The starting design is a 92-residue minibinder that lays helices 1 and 3 against a type II toxin-antitoxin system HigB family toxin from an Acidobacteriota bacterium.

Target sequence: MYTISRRKLREFWEKKENTGSTAVLDAWYKAMDGGEWRNISDLRETFPHADLVGRCTVFNVGGNKFRIIAYINFRTQRCYILHVLTHKENDREAWKKDCGC

Starting binder: DEKEEVFRILRGMERELGEIEAELRELKRRGNRRAGRLERAIRRTERLIERVKKKIREGDLDDRIYFQAARLDNRVDSILETLEEIERELER

Folding the sequences together gives this model.
């Protein structure tokens, strides 16, 4: 699925406090960019913890250490990375406004 | 180049909207009122796409551009769903 953009992940893992995230976020990106899925149930065969929240799909990466908030269009096979968060940043739930919640 | 990738996506949306609009012109000519309303939603969406393209040209490739592109992608999906609903109604 065309995944936009790896730059957003790189900016996150290049922060000193987030350097432990590089391998797991890059692996997520490669799996997401390289695959094709028809719907959320199909996606969950590859990403079992992917959850729908409003218009967004939420991924837990690195054993719940990191969260990716994305908009996925299954018709066009596009994935827009909206937020990359630590678990603590996700608890504020400010990102839900971008998902129609 | 990331800017060119986003432009390519936006132009793809414009092409899809153009195809839908062409189909709606025939339905509107035959008096379908939902087709007229959907055509106005398409024109609004095309204006929004142009605003995002302008922001990218002015050097604004930030997090807001991706949110705006994602929202436009969702609007195009909603427009297509509405076209499909109109087509199903005409089968009755």
């Amino acid at each position: 699925m065309y995944t936009i953009s790896r730059r957003k992940l790189r900016e996150f893992w290049e922060k000193k406090e987030n350097t432990g995230s590089t391998a797991v976020l890059d692996a997520w990106y490669k799996a997401m960019d390289g695959g094709e899925w028809r719907n959320i149930s199909d996606l969950r065969e590859t990403f079992p913890h992917a959850d729908l929240v409003g218009r967004c799909t939420v991924f837990n990466v690195g054993g719940n250490k990191f969260r990716i908030i994305a908009y996925i269009n299954f018709r066009t096979q596009r994935c827009y990375i909206l937020h990359v968060l630590t678990h603590k940043e996700n608890d504020r739930e400010a990102w839900k406004k971008d998902c129609g919640c | 180049d990331e800017k060119e990738e986003v432009f390519r996506i936006l132009r793809g949306m414009e092409r899809e909207l153009g195809e839908i609009e062409a189909e709606l012109r025939e339905l509107k000519r035959r008096g379908n009122r939902r087709a007229g309303r959907l055509e106005r939603a398409i024109r609004r969406t095309e204006r929004l796409i142009e605003r995002v393209k302008k922001k990218i040209r002015e050097g604004d490739l930030d997090d807001r551009i991706y949110f705006q592109a994602a929202r436009l992608d969702n609007r195009v999906d909603s427009i297509l769903e509405t076209l499909e609903e109109i087509e199903r109604e005409l089968e009755r």

Helix 1 meets the target strand bearing Tyr2 and Ile4, while helix 3 crosses target Tyr71, Asn73 and Tyr80. Acidic binder side chains pair with target Arg7, Lys8, Arg75 and Arg78. All structures and binding changes here are computed predictions, not measurements.

## Design 1

Binder Glu16 forms a salt bridge with target Arg75, and binder Ala69 rests on target Tyr80. What does E16V/A69V do?

Predicted affinity falls. The valine at 69 still meets the ring, but the one at 16 has no stable partner, so the lost charge pair is a plausible cause.

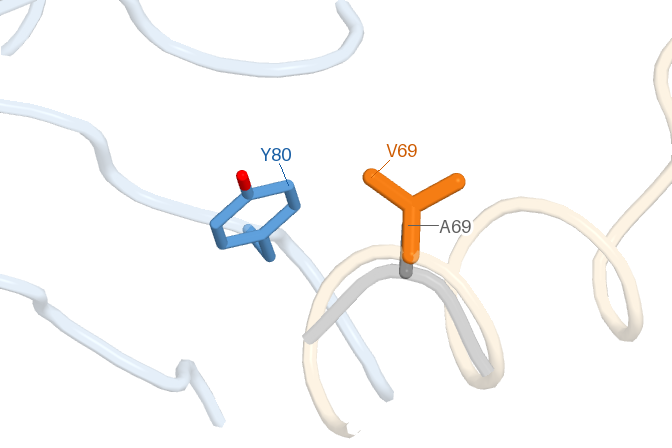
A69V beside target Tyr80, with the old side chain gray, the new one orange and the target blue. Only one of the repeated predictions is pictured each time, with dashes for its possible hydrogen bonds; some don't hold up in repeat predictions, and the text doesn't count them.

## Design 2

Binder Glu2 hydrogen-bonds to target Ser5 and pairs with target Arg7. How does E2Q/E16H fare, replacing both it and the glutamate facing target Arg75?

It lowers predicted affinity. The glutamine only leans on target Arg7, and the histidine makes no lasting contact. Removing two acids from this basic surface probably explains the decline.

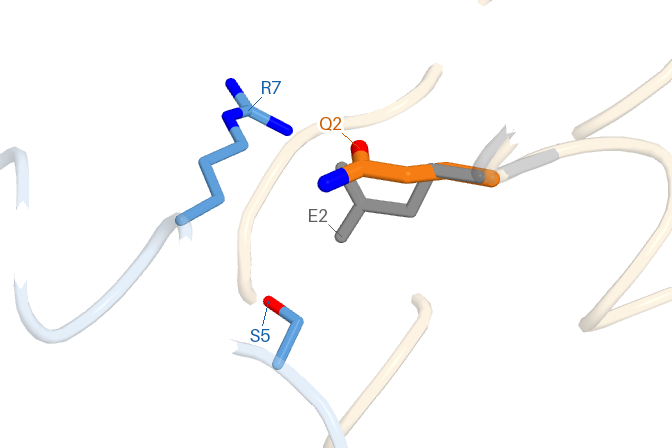
E2Q with target Ser5 and Arg7.

## Design 3

Binder Ala70 sits against target Tyr71 and Tyr80, and binder Asn74 also touches the first ring. What follows from A70R/N74P?

Predicted affinity falls sharply. The arginine extends to target Leu82, while the proline hardly reaches target Tyr71. Proline may distort helix 3, or arginine may be too large and polar here.

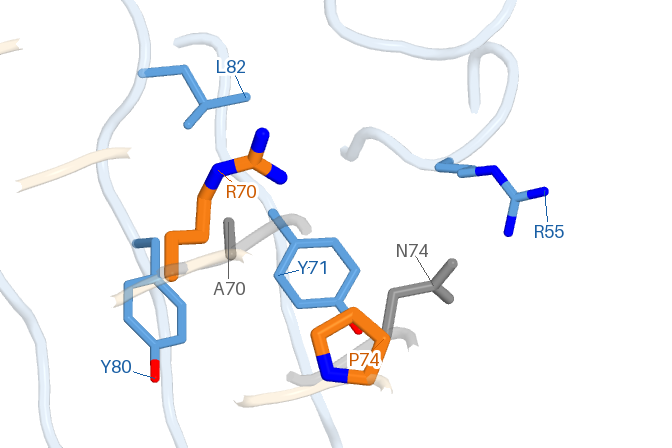
A70R/N74P among target Arg55, Tyr71, Tyr80 and Leu82.

## Design 4

Binder Tyr66 contacts target Ile4, Ser5 and Arg7, while binder Asp77 bonds to target Asn73 and Arg75. What is the effect of Y66R/D77N?

Predicted affinity holds about level. The asparagine hydrogen-bonds to target Arg75, and the arginine lies near the like charges of target Arg7 and Lys8. The contacts do not explain why this is tolerated.

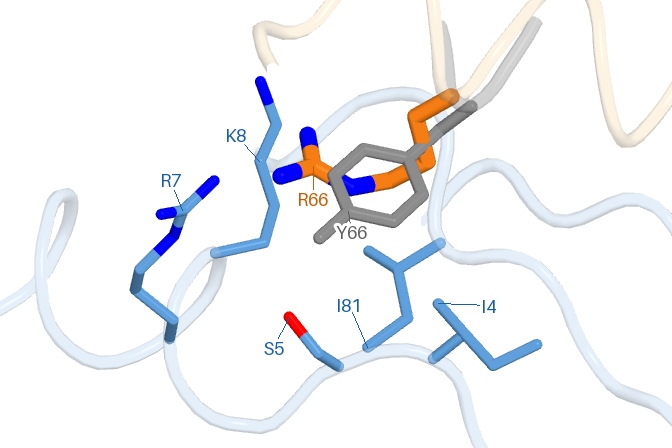
Y66R near target Ile4, Ser5, Arg7, Lys8 and Ile81.

## Design 5

Binder Asp73 hydrogen-bonds to target Asn73 and Tyr80 and pairs with target Arg78. What happens when E2R/D73N replaces it along with the glutamate beside target Ser5 and Arg7?

Predicted affinity drops steeply, and the binder sits differently. The new arginine finds no stable partner, and the new asparagine only grazes target Thr76 and Arg78. One or both acids likely help orient the binder.

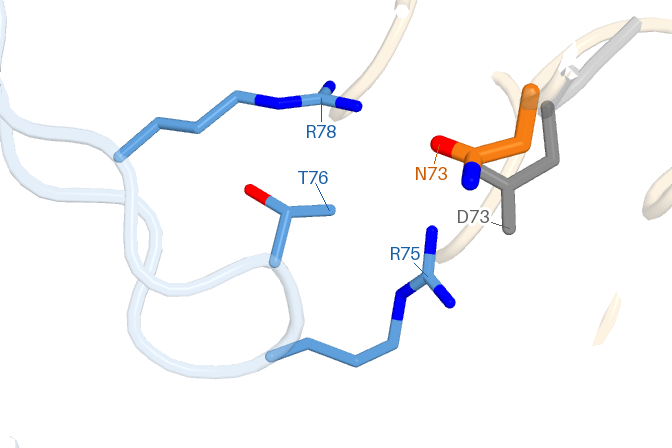
D73N near target Arg75, Thr76 and Arg78, with the old binder overlaid on the new pose.

## Design 6

E16L/A69L puts leucines where the binder meets target Arg75 and Tyr80, respectively. How does it compare with the running best?

Predicted affinity is lower. As with the valines, position 69 keeps its ring contact and position 16 loses its salt bridge, suggesting that a nonpolar side chain cannot stand in for that acid.

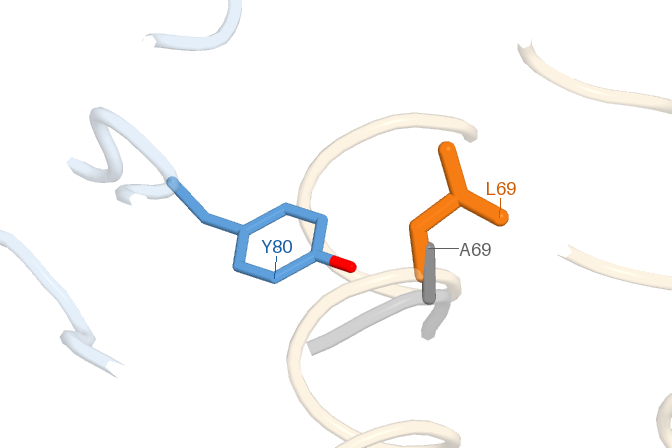
A69L beside target Tyr80.

## Design 7

Binder Glu16 pairs with target Arg75, and binder Phe67 lies against target Asp98. Does E16D/F67L change the prediction?

Predicted affinity is essentially unchanged. The shorter acid keeps the salt bridge, and the leucine touches target Leu82 as well as Asp98. Charge seems to matter more than length at binder position 16.

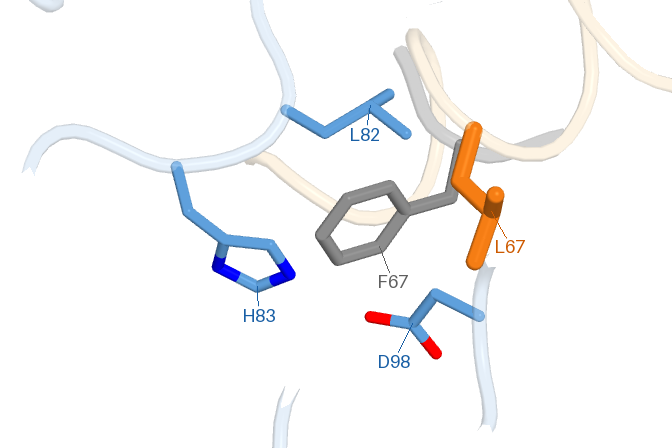
F67L with target Leu82, His83 and Asp98.

## Design 8

Binder Arg8 hydrogen-bonds to target Tyr2, and binder Leu80 lies along target Arg75. What comes of R8Y/L80E?

Predicted affinity declines. The tyrosine only brushes target Tyr2, and the glutamate touches target Arg75 without forming a salt bridge. Hydrogen bonds to target Ser5, Arg7 and Asn73 also disappear, which may add to the cost.

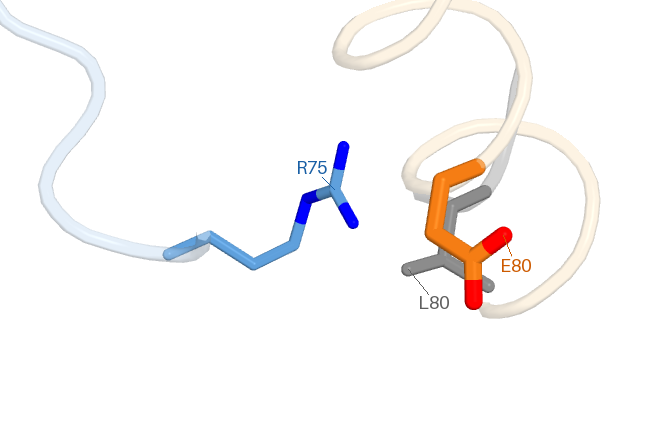
L80E beside target Arg75.

## Design 9

Binder Arg71 sits near the like charge of target Arg55, while binder Asp73 links target Asn73, Arg78 and Tyr80. Where does R71L/D73A lead?

Predicted affinity falls a long way, and the binder can no longer be placed reliably. New contacts therefore cannot be read, but alanine's inability to make the aspartate's polar bonds is a likely factor.

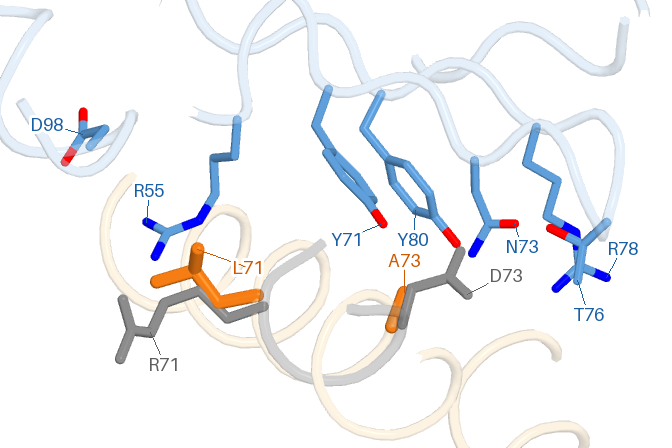
R71L/D73A with nearby target residues, including Arg55, Asn73, Arg78 and Tyr80.

## Design 10

Binder Ile9 nestles among target Tyr2, Ile4 and Arg78, whereas binder Gly12 has no regular contact. What does I9V/G12A do?

Predicted affinity rises sharply, and both replacements enter the running best. The valine keeps those neighbors and adds target Tyr80, the alanine skims target Arg78, and binder Glu16 switches from target Arg75 to Arg78. A smaller residue at 9 may seat the helix better, while alanine favors a helix more than glycine does. Their shares cannot be separated.

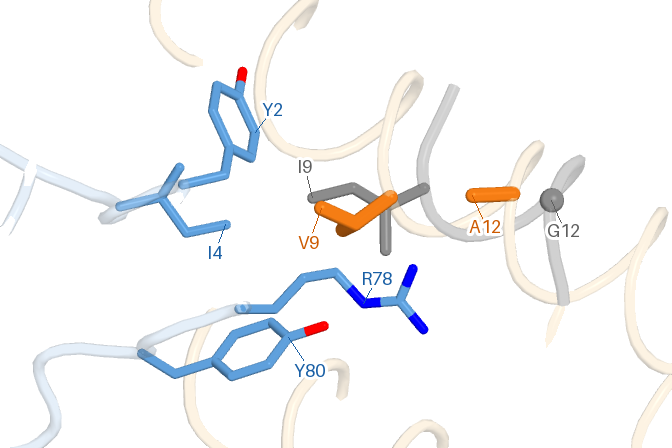
I9V/G12A among target Tyr2, Ile4, Arg78 and Tyr80.

## Design 11

Binder Asp63 now lies near another acid, target Glu11, and binder Asp77 pairs with target Arg75. How does D63E/D77N fare?

There is little change in predicted affinity. The glutamate just reaches target Lys8, and the asparagine again hydrogen-bonds to target Arg75, perhaps making up for the lost salt bridge.

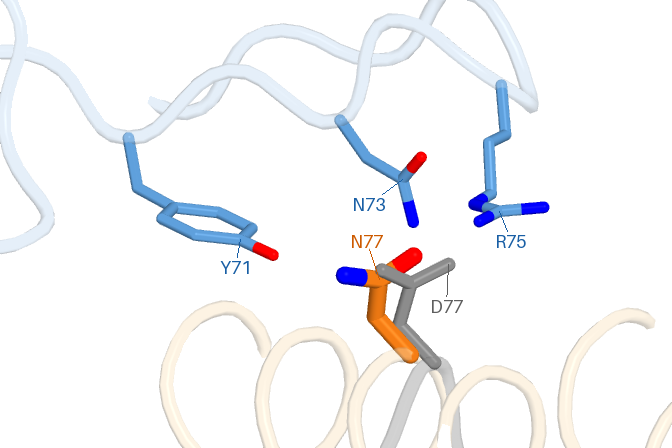
D77N with target Tyr71, Asn73 and Arg75.

## Design 12

Binder Glu5 lies against target Tyr2 and Ile4, and binder Ala70 against target Tyr71 and Tyr80. What results from E5Q/A70V?

Predicted affinity rises, making this the running best. The glutamine keeps the same neighbors, the valine adds target Leu82, and binder Glu2 regains a hydrogen bond to target Ser5. Valine may fill spare nonpolar space, and a neutral amide may suit the uncharged patch at position 5, but neither is tested alone.

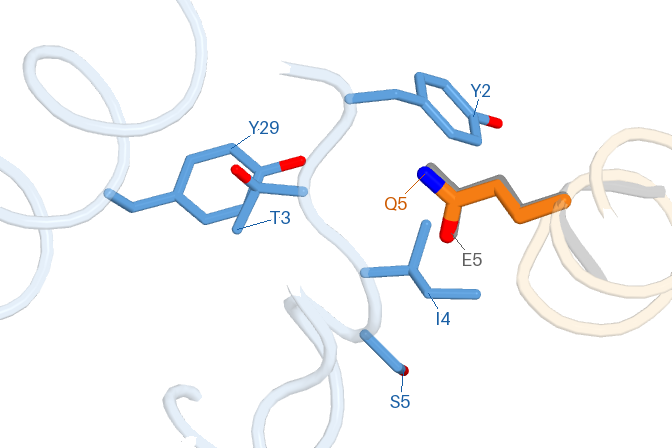
E5Q near target Tyr2, Thr3, Ile4, Ser5 and Tyr29.

## Design 13

Binder Glu2 engages target Ser5 and Arg7, and binder Arg8 now rests against target Tyr2. What about E2Q/R8F?

Predicted affinity goes down. Both new side chains keep those neighbors, but target Arg7 loses its salt bridges to binder positions 2 and 63. Contact alone apparently does not replace charge pairing.

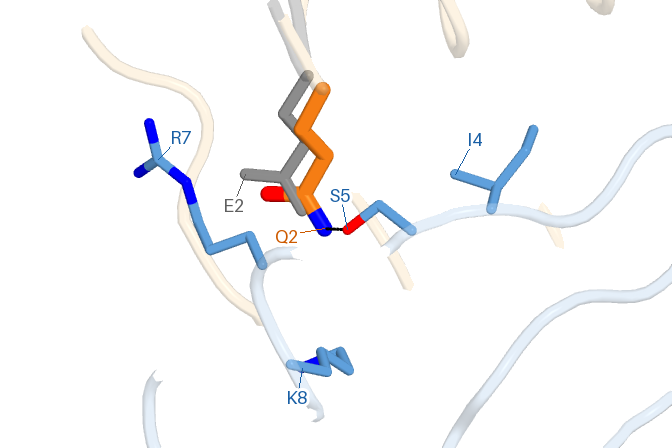
E2Q with target Ile4, Ser5, Arg7 and Lys8.

## Design 14

Binder Glu2 pairs with target Arg7, and binder Glu84 with target Arg75. Which way, if any, does E2K/E84D move the prediction?

Predicted affinity falls. The aspartate preserves its salt bridge, whereas the lysine gives one up and sits near target Lys8. The charge reversal is the likelier cause.

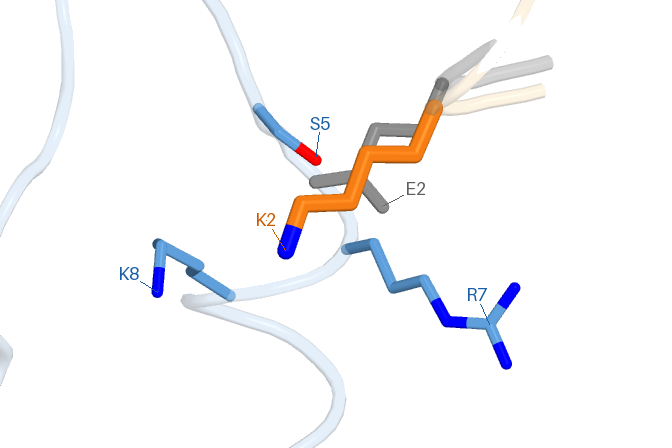
E2K beside target Ser5, Arg7 and Lys8.

## Design 15

Binder Arg8 touches target Tyr2, while binder Asp77 meets target Asn73 and Arg75. How does R8L/D77E compare?

Predicted affinity stays about the same. The leucine scarcely meets target Tyr2, while the glutamate keeps the salt bridge and hydrogen-bonds to target Asn73. Position 77 seems to accept a longer acid, and arginine at 8 appears dispensable here.

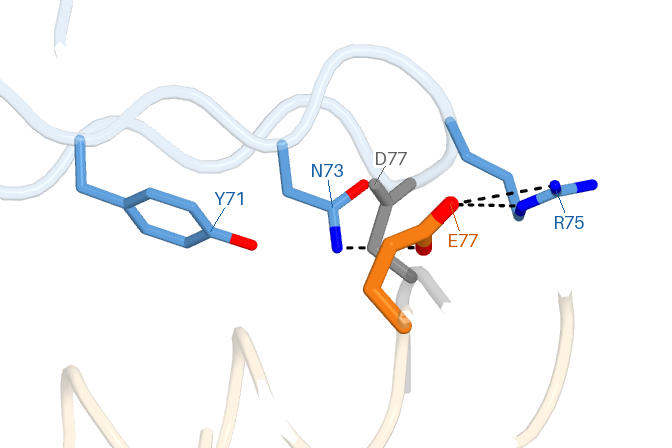
D77E with target Tyr71, Asn73 and Arg75.

## Design 16

Binder Tyr66 now hydrogen-bonds to the target backbone at Ile4, Ser5 and Ile81 and also touches target Lys8 and Tyr80. Binder Phe67 covers target Leu82 and Asp98. What does Y66R/F67M do?

It brings a large fall in predicted affinity. The methionine keeps both neighbors, but the arginine loses the backbone bonds and presses against positively charged target Lys8. The tyrosine is more extensively engaged than at the start, which may explain the contrast with design 4.

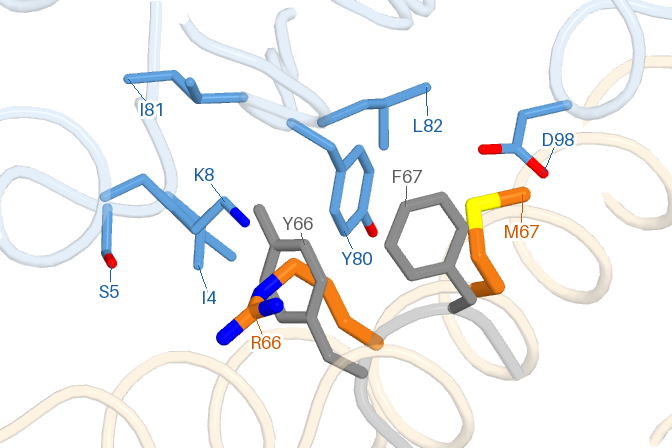
Y66R/F67M with surrounding target residues, including Ile4, Lys8, Leu82 and Asp98.

## Design 17

E2V/Y66R replaces the same backbone-bound tyrosine together with the glutamate at target Ser5 and Arg7. What is the result?

Predicted affinity again falls steeply. The arginine bonds to the target backbone at Ile81 and Leu82 but remains near target Lys8, and the valine merely touches target Arg7. The new bonds probably cannot offset repulsion and the loss of the ring and acid.

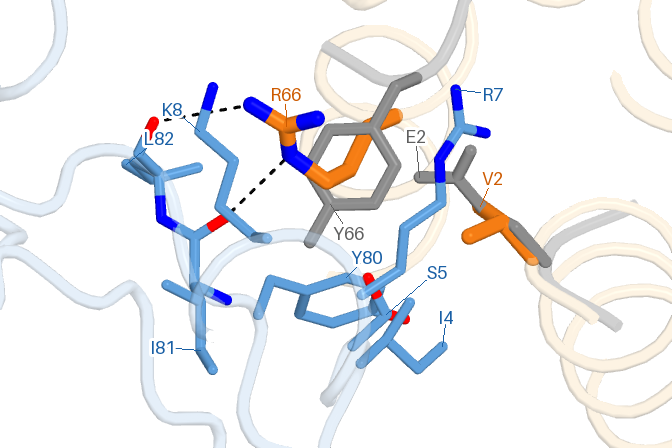
E2V/Y66R with target residues including Arg7, Lys8, Ile81 and Leu82.

## Design 18

Binder Phe67 contacts target Leu82 and Asp98, and binder Leu80 contacts target Arg75. What happens when F67L/L80F swaps them?

Predicted affinity hardly moves. The leucine retains target Asp98 and the phenylalanine lies along target Arg75, suggesting that neither position demands one exact hydrophobic shape.

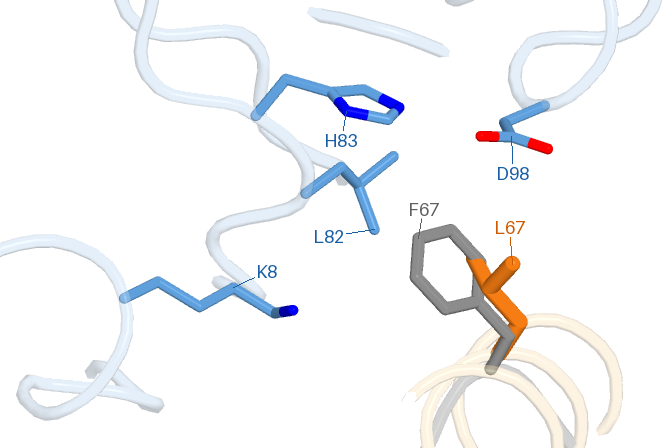
F67L near target Lys8, Leu82, His83 and Asp98.

## Design 19

Binder Asp73 bonds to target Asn73, Arg78 and Tyr80, and binder Asp77 meets target Asn73 and Arg75. How does D73N/D77F fare?

Predicted affinity drops heavily. The asparagine rests against target Tyr71 and Tyr80 without the former polar bonds, and the phenylalanine meets target Arg55 instead. Every design lacking binder Asp73 suffers greatly, which points to that acid, although each carries a second replacement.

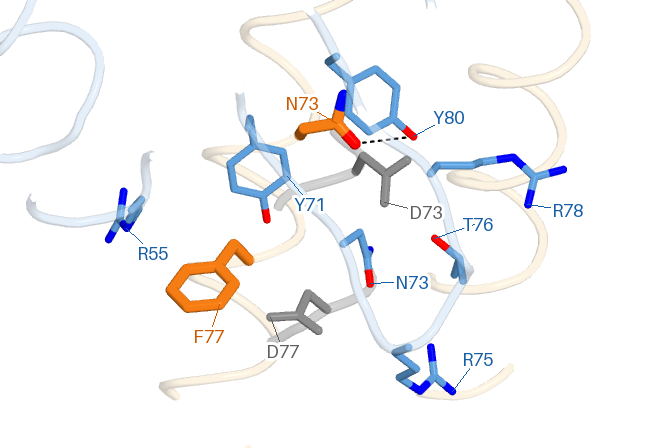
D73N/D77F among target residues including Arg55, Tyr71, Asn73, Arg75, Arg78 and Tyr80.

## The overall best

Design 12, carrying E5Q/I9V/G12A/A70V, is best overall, with a confidently modelled interface and predicted affinity far above that of the starting design.

Final binder: DEKEQVFRVLRAMERELGEIEAELRELKRRGNRRAGRLERAIRRTERLIERVKKKIREGDLDDRIYFQAVRLDNRVDSILETLEEIERELER

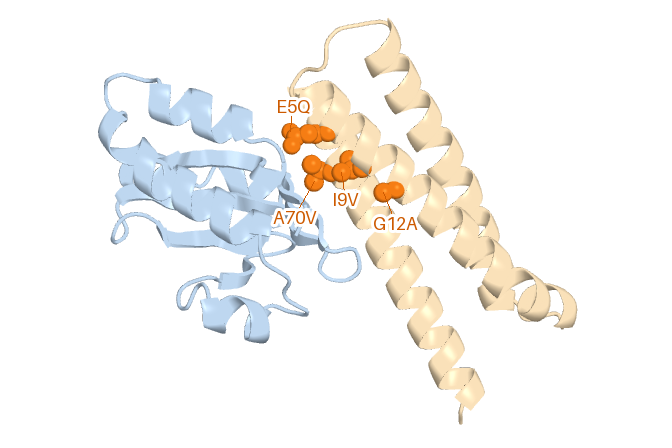
The final complex, with the target pale blue, the binder pale orange and side chains that differ from the start as orange spheres.

The predictions favor compact nonpolar side chains over the target's strands: binder Val9 against target Tyr2, Ile4 and Tyr80, and binder Val70 against target Tyr71, Tyr80 and Leu82. These arrive with binder Ala12 and Gln5, respectively, so credit belongs to the pairs. Binder Tyr66 supplies both ring contact and hydrogen bonds to the target backbone.

They also favor acids facing the target's arginines, above all binder Asp73 at target Arg78, along with binder Glu2 at target Arg7 and an acid at binder position 16. Binder position 77 tolerates either acid or asparagine, and positions 67 and 80 accept leucine or phenylalanine.

The changes to avoid, by these predictions, are removing the binder's negative charge at 2, 16 or 73, substituting arginine for a well-seated Tyr66, and combining arginine at 70 with proline at 74 in helix 3.